Nanobody substitutions against a Gallibacterium DUF721 protein

The target is a DUF721 domain-containing protein from Gallibacterium.

Target sequence: MSLNDKKQIRNQKTLNVNEILQHSSLSGLLEQHQKRQQFYRNIEQCIPTQFRGQIRIAQYNEEKILFHVANGSVRQALLLQQAQLLRSINTLYPDIKQLEFKVIPTMPLSSAV

Starting nanobody, numbered sequentially along the chain: EVQLVESGGGVVQPGGSLRLSCAASGFWDWKYHDYWYRQAAGIERELIAAILHAAETFYVDSVKGRFTISRDNSENTMYLQMNSLRAEDTGLYYCARQMSLPWRALYMKSIFTWGQGTLVTVSS

Every structure here, and every rise, fall or lack of change in binding, is a computed estimate rather than a measurement.

1. Problem: Up, down or flat: where does binding go with aspartate in place of both Trp103 and Phe112 in the binder's CDR3? Solution: Far down, by prediction. In the parent sequence, Trp103 rests against target Gln12, while Phe112 lies against target Arg36 and Tyr60 and shares a backbone hydrogen bond with the latter. The candidate cannot be placed reliably. Losing aromatic surface is a plausible cause, but neither substitution is isolated.

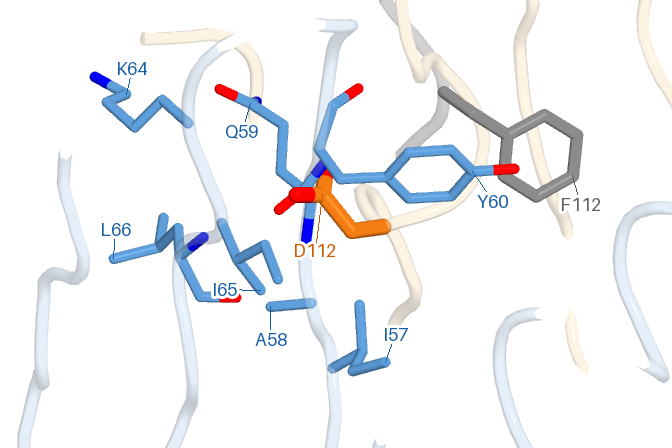
Aspartate in place of Phe112, overlaid on the parent pose near target Gln59 and Tyr60, with the old side chain gray, the new orange and the target blue. Dashes in these pictures mark polar contacts in a single prediction; the text goes by what most predictions agree on, which may be fewer bonds.

2. Problem: Should lysine in place of Ala50 be avoided? Solution: Yes, predicted binding drops sharply. This CDR2 alanine just grazes target Leu29, and with lysine no dependable complex emerges. A long, charged side chain probably fits poorly beside that leucine.

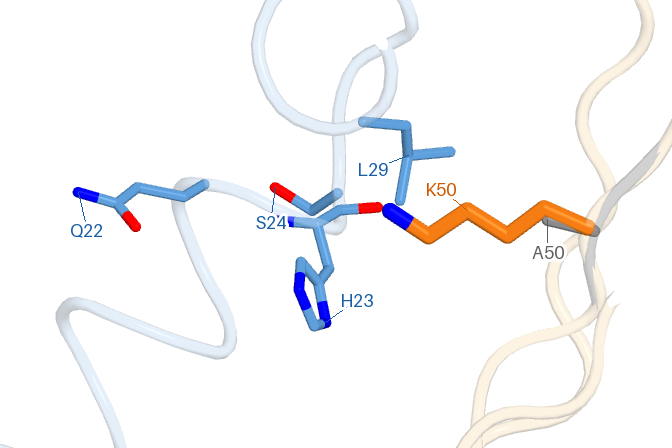
Lysine in place of Ala50, overlaid on the parent pose near target Leu29.

3. Problem: Consider glycine in place of Ser110 with aspartate in place of Phe112. Does the pair raise, lower or preserve binding? Solution: It greatly lowers predicted binding. Ser110 only brushes target Tyr60, Asn61 and Glu62, whereas Phe112 is well seated. The candidate's placement is uncertain. Glycine may loosen CDR3 while aspartate removes its ring, but their shares cannot be separated.

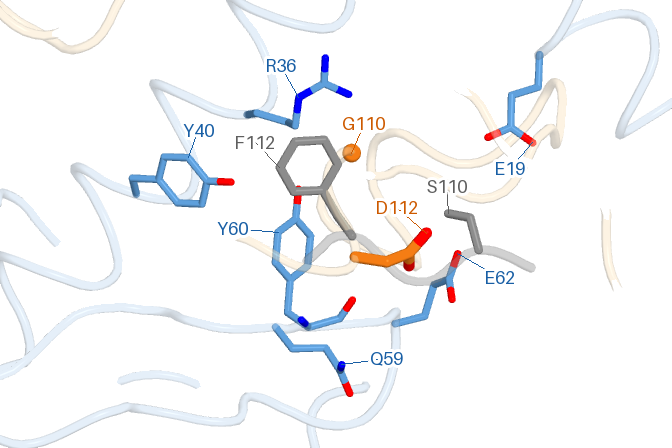
Glycine in place of Ser110 and aspartate in place of Phe112, overlaid near target Arg36, Tyr60 and Glu62.

4. Problem: Up, down or flat for glutamate in place of Phe112 alone? Solution: Down, in the prediction, with no trustworthy pose. An acid might seem a natural partner for target Arg36, but the ring's broad contact with that arginine and target Tyr60 appears to matter more.

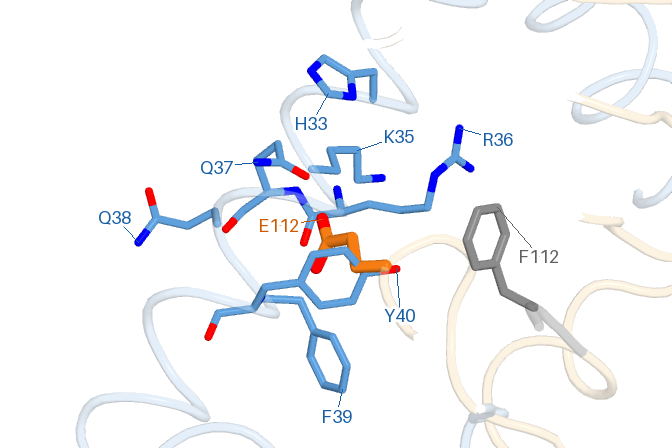
Glutamate in place of Phe112, overlaid near target Arg36 and Tyr40.

5. Problem: Should we avoid phenylalanine in place of Lys109? Solution: Yes, modelled binding falls. This CDR3 lysine makes only glancing contact with target Glu62, though opposite charges can attract without close packing. The ring would forfeit that attraction, but there is no reliable pose to confirm this.

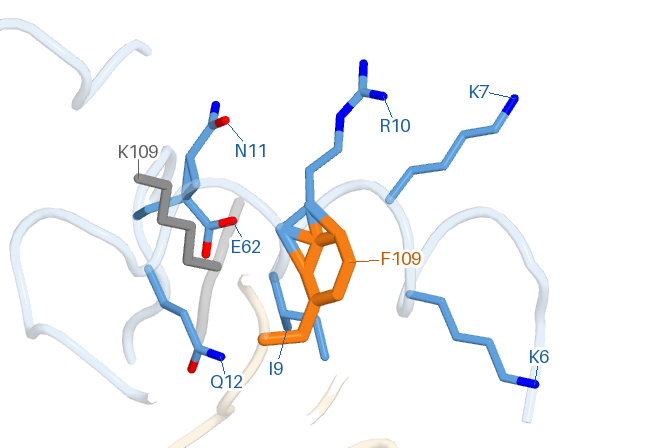
Phenylalanine in place of Lys109, with target Arg10, Gln12 and Glu62.

6. Problem: Now take glutamate in place of Lys109. Is binding raised, lowered or preserved? Solution: Lowered, as computed, and again the placement is unsettled. Glutamate could repel target Glu62, but since neutral phenylalanine also loses, the missing positive charge is the simpler inference.

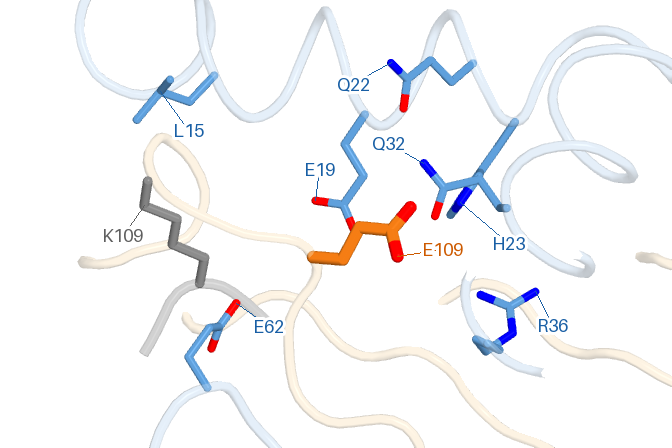
Glutamate in place of Lys109, overlaid near target Arg36 and Glu62.

7. Problem: Up, down or flat with asparagine in place of Tyr32? Solution: Predicted binding goes up, and this candidate becomes the parent sequence. Neither residue at this CDR1 position keeps a steady hold on the target. Elsewhere, binder Gln39 gains a hydrogen bond to target Ser110, and binder Glu44 stops packing against target Arg41. These contacts do not clearly explain the gain.

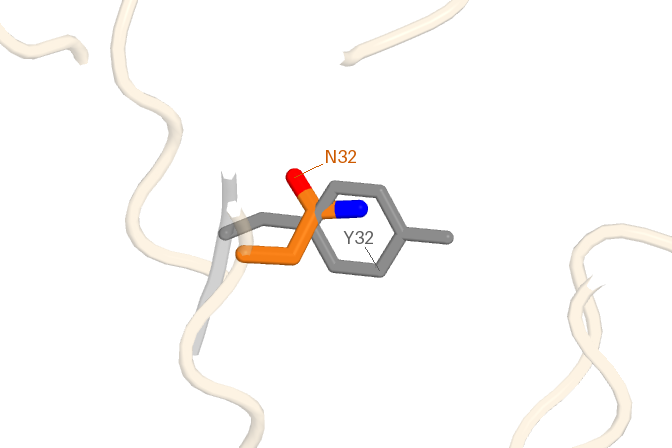
Asparagine in place of Tyr32, with no target residue near enough to draw.

8. Problem: Should serine in place of the binder's His33 be avoided? Solution: In this parent sequence, yes: expected binding drops. The CDR1 histidine lies against target Leu21 and hydrogen bonds to its backbone. Serine, presumably too short, makes no lasting contact. The binder shifts, losing framework hydrogen bonds to target Arg56, Ser110 and Val113.

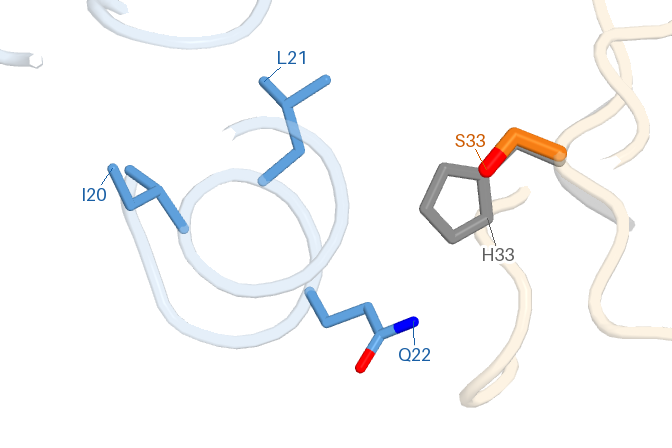
Serine in place of binder His33, near target Ile20, Leu21 and Gln22.

9. Problem: Consider leucine in place of Gln98. Does it raise, lower or preserve binding? Solution: It raises predicted binding and is carried forward. The CDR3 glutamine hydrogen bonds to the backbone of target Val17 and leans on target Ile20 and Leu21. Leucine keeps only the Ile20 contact, so a nonpolar side chain may simply suit this greasy patch better than an amide.

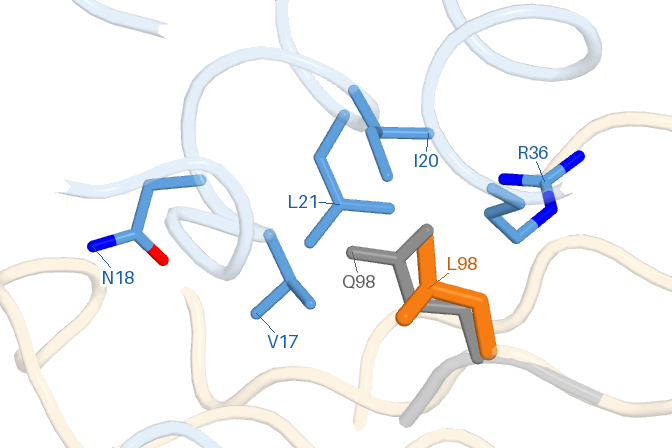
Leucine in place of Gln98, near target Val17, Ile20 and Leu21.

10. Problem: Up, down or flat for serine in place of binder His33 together with threonine in place of Leu52? Solution: Far up, by prediction, and both enter the parent sequence. The old residues each skim target His23. In a shifted pose, Ser33 hydrogen bonds to it and binder Lys31 and His53 close around it. Thr52 lightly meets target Ser24 through Leu26 and Leu29, and binder Glu56 settles against target Leu26, while packing with target Ile20 and Ser25 is lost. Smaller side chains may permit this reseating. Serine alone hurts an earlier parent sequence and threonine is never tested alone, so the credit goes to the pair.

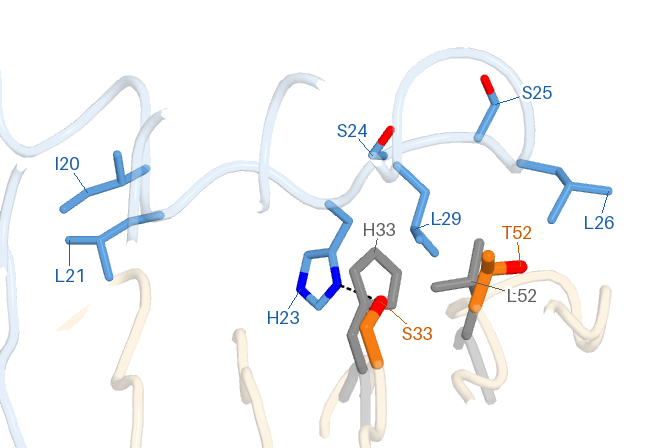
Serine in place of binder His33 and threonine in place of Leu52, near target His23, Leu26 and Leu29.

11. Problem: Should leucine in place of Ser100 be avoided? Solution: Yes, computed binding falls steeply. This CDR3 serine hydrogen bonds to target His23. Leucine lacks the hydroxyl and meets target Ile20 instead, while binder Lys31, Ser33 and His53 all lose their grip on the histidine. New contacts elsewhere apparently cannot replace that cluster.

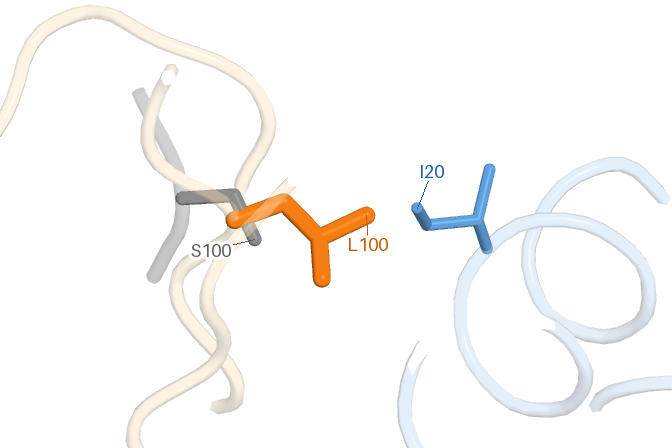
Leucine in place of Ser100 near target Ile20, with the old binder overlaid on the new pose.

12. Problem: Take aspartate in place of Phe112 by itself. Is binding raised, lowered or preserved? Solution: Greatly lowered, in the model. The ring still lies against target Arg36 and Tyr60 in the parent sequence, and without it no convincing complex forms. A short acid probably cannot cover that surface.

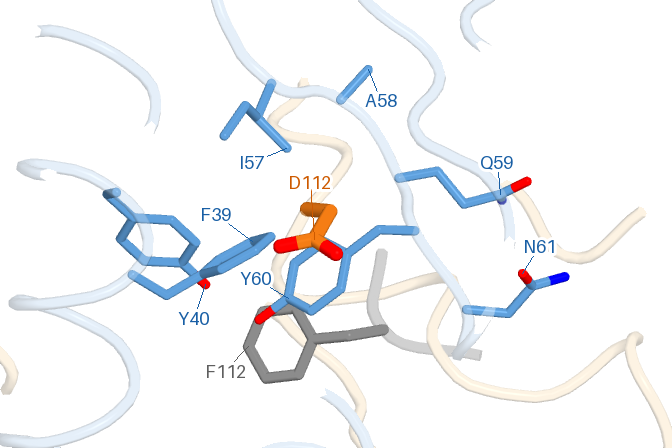
Aspartate in place of Phe112, overlaid near target Tyr40 and Tyr60.

13. Problem: Up, down or flat with lysine in place of Glu56? Solution: Predicted binding goes far down. The CDR2 glutamate rests on target Leu26, whereas lysine scarcely reaches target Ser24. The binder moves, losing packing between its Lys31, Phe58 and Leu98 and target His23, Leu30 and Leu21, respectively. Glu56 has no salt bridge to lose, so the displacement may explain the cost.

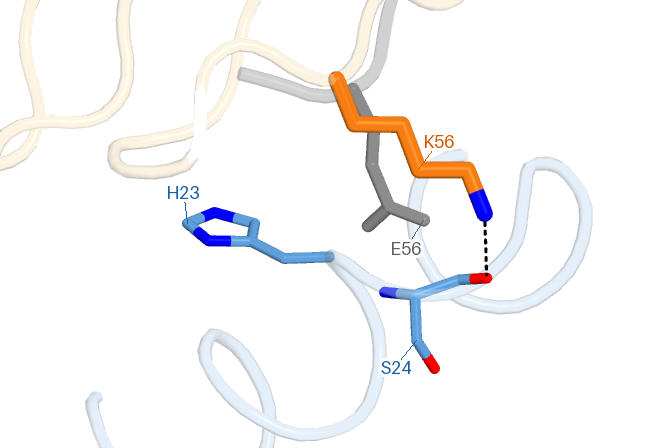
Lysine in place of Glu56 near target His23 and Ser24, with the old binder overlaid.

14. Problem: Should we avoid combining proline in place of His53 with aspartate in place of Leu98? Solution: Yes, modelled binding drops heavily. Proline gives up the CDR2 histidine's contact with target His23. Aspartate trades leucine's packing along target Leu21, Gln22 and His23 for a salt bridge to target Arg36. Binder Lys31 and Ser33 also release target His23. Either substitution could be responsible.

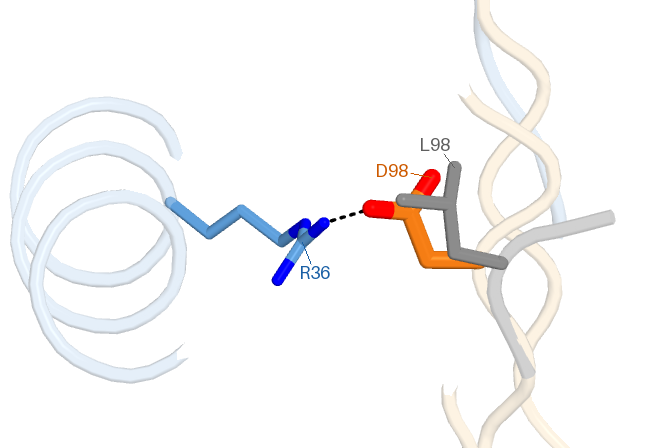
Aspartate in place of Leu98 near target Arg36, with the old binder overlaid.

15. Problem: Consider glutamate in place of Phe112 with serine in place of Thr113. Do they raise, lower or preserve binding? Solution: They lower predicted binding severely, leaving the pose in doubt. Thr113 hydrogen bonds to target Gln59, as serine in principle could. The lost ring is the likelier cause, given candidate 4, though serine is untested alone.

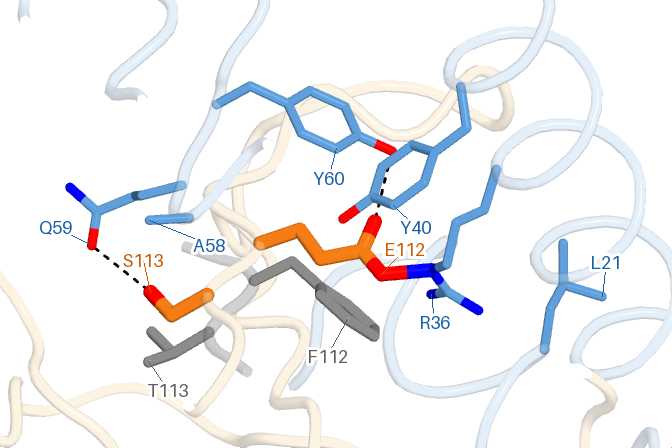
Glutamate in place of Phe112 and serine in place of Thr113, near target Arg36, Gln59 and Tyr60.

16. Problem: Up, down or flat for asparagine in place of Met99 plus leucine in place of Phe112? Solution: Far down, as computed, with no secure placement. Met99 in CDR3 only grazes target His23. Leucine keeps position 112 nonpolar but lacks a flat face for target Arg36 and Tyr60. Shape may therefore matter, although the second substitution clouds that inference.

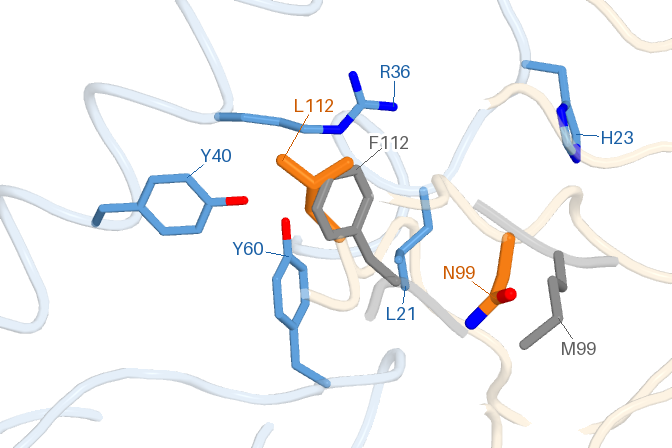
Asparagine in place of Met99 and leucine in place of Phe112, overlaid near target His23, Arg36 and Tyr60.

17. Problem: Should aspartate in place of both Phe58 and Phe112 be avoided? Solution: Yes, expected binding plunges, and no reliable arrangement appears. Phe58 in CDR2 covers target Leu26, Leu29 and Leu30, a patch unlikely to welcome charge. Yet aspartate at 112 is very costly alone, so the price at 58 remains unknown.

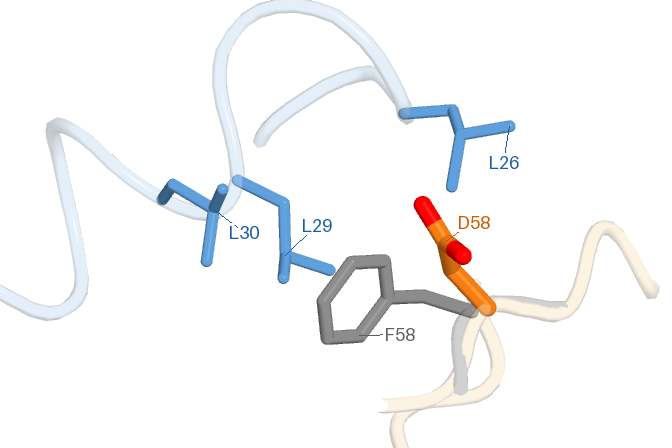
Aspartate in place of Phe58, overlaid near target Leu26, Leu29 and Leu30.

18. Problem: Take aspartate in place of Thr52 with valine in place of Ile111. Is binding raised, lowered or preserved? Solution: Lowered, by prediction. Valine retains isoleucine's contact with target Gln59. Of threonine's light contacts, aspartate keeps only target Ser24, while binder Leu47 picks up target Leu29. Charge near the target's leucines may be unfavorable, but neither substitution is isolated.

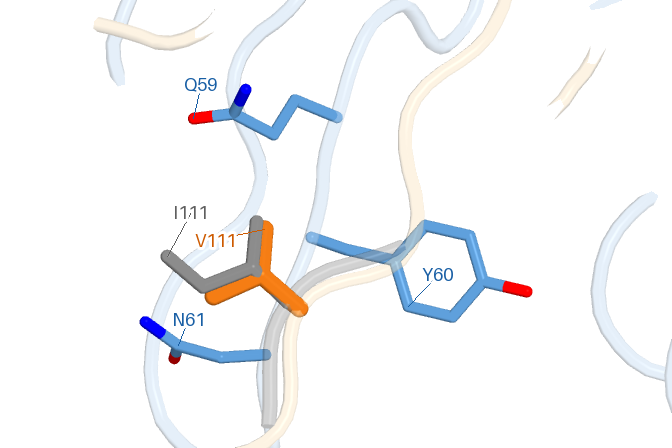
Valine in place of Ile111, near target Gln59, Tyr60 and Asn61.

19. Problem: Up, down or flat with proline in place of His53 alone? Solution: Predicted binding is about flat, and the parent sequence stays. Proline nestles against target His23 as histidine does. This suggests that candidate 14 suffers mainly from aspartate at 98, alone or in combination with proline.

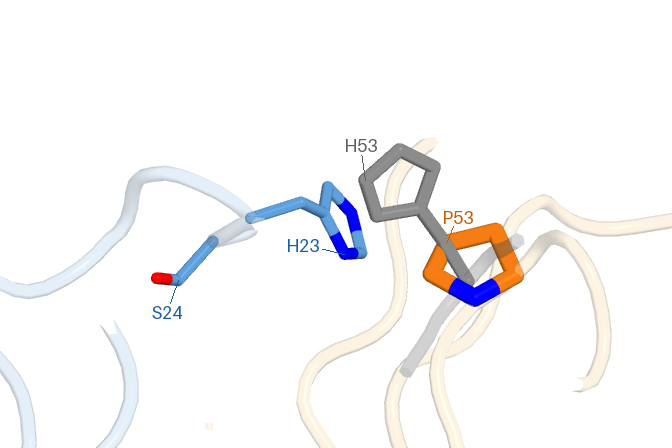
Proline in place of His53, near target His23 and Ser24.

Candidate 10 is the best overall, predicted to bind far better than the start and with a confidently modelled interface. It carries Asn32, Ser33, Thr52 and Leu98.

Its sequence: EVQLVESGGGVVQPGGSLRLSCAASGFWDWKNSDYWYRQAAGIERELIAAITHAAETFYVDSVKGRFTISRDNSENTMYLQMNSLRAEDTGLYYCARLMSLPWRALYMKSIFTWGQGTLVTVSS

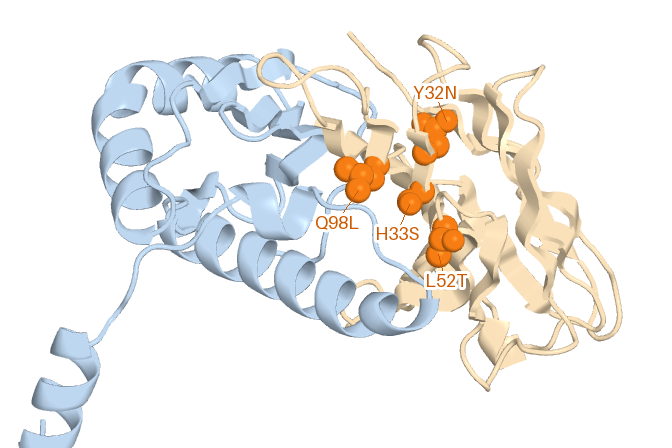
The final complex, with the target pale blue, the binder pale orange and side chains that differ from the start as orange spheres.

What does this target want from a binder? The predictions favor phenylalanine at binder position 112, against target Arg36 and Tyr60, within a stretch where binder Thr113 and Trp114 hydrogen bond to target Gln59, Ala58 and Tyr40. They favor small hydroxyl side chains at binder 33 and 100 for target His23, with serine at 33 succeeding only alongside Thr52 and Leu98. Nonpolar binder residues suit the target's leucines: Leu98 for target Leu21, and Phe58 with a small Ala50 for the patch around target Leu29.

Binder position 53 tolerates proline. The predictions disfavor acids at 112 and probably 98, lysine at 50 or 56, leucine at 100, and phenylalanine or glutamate in place of Lys109.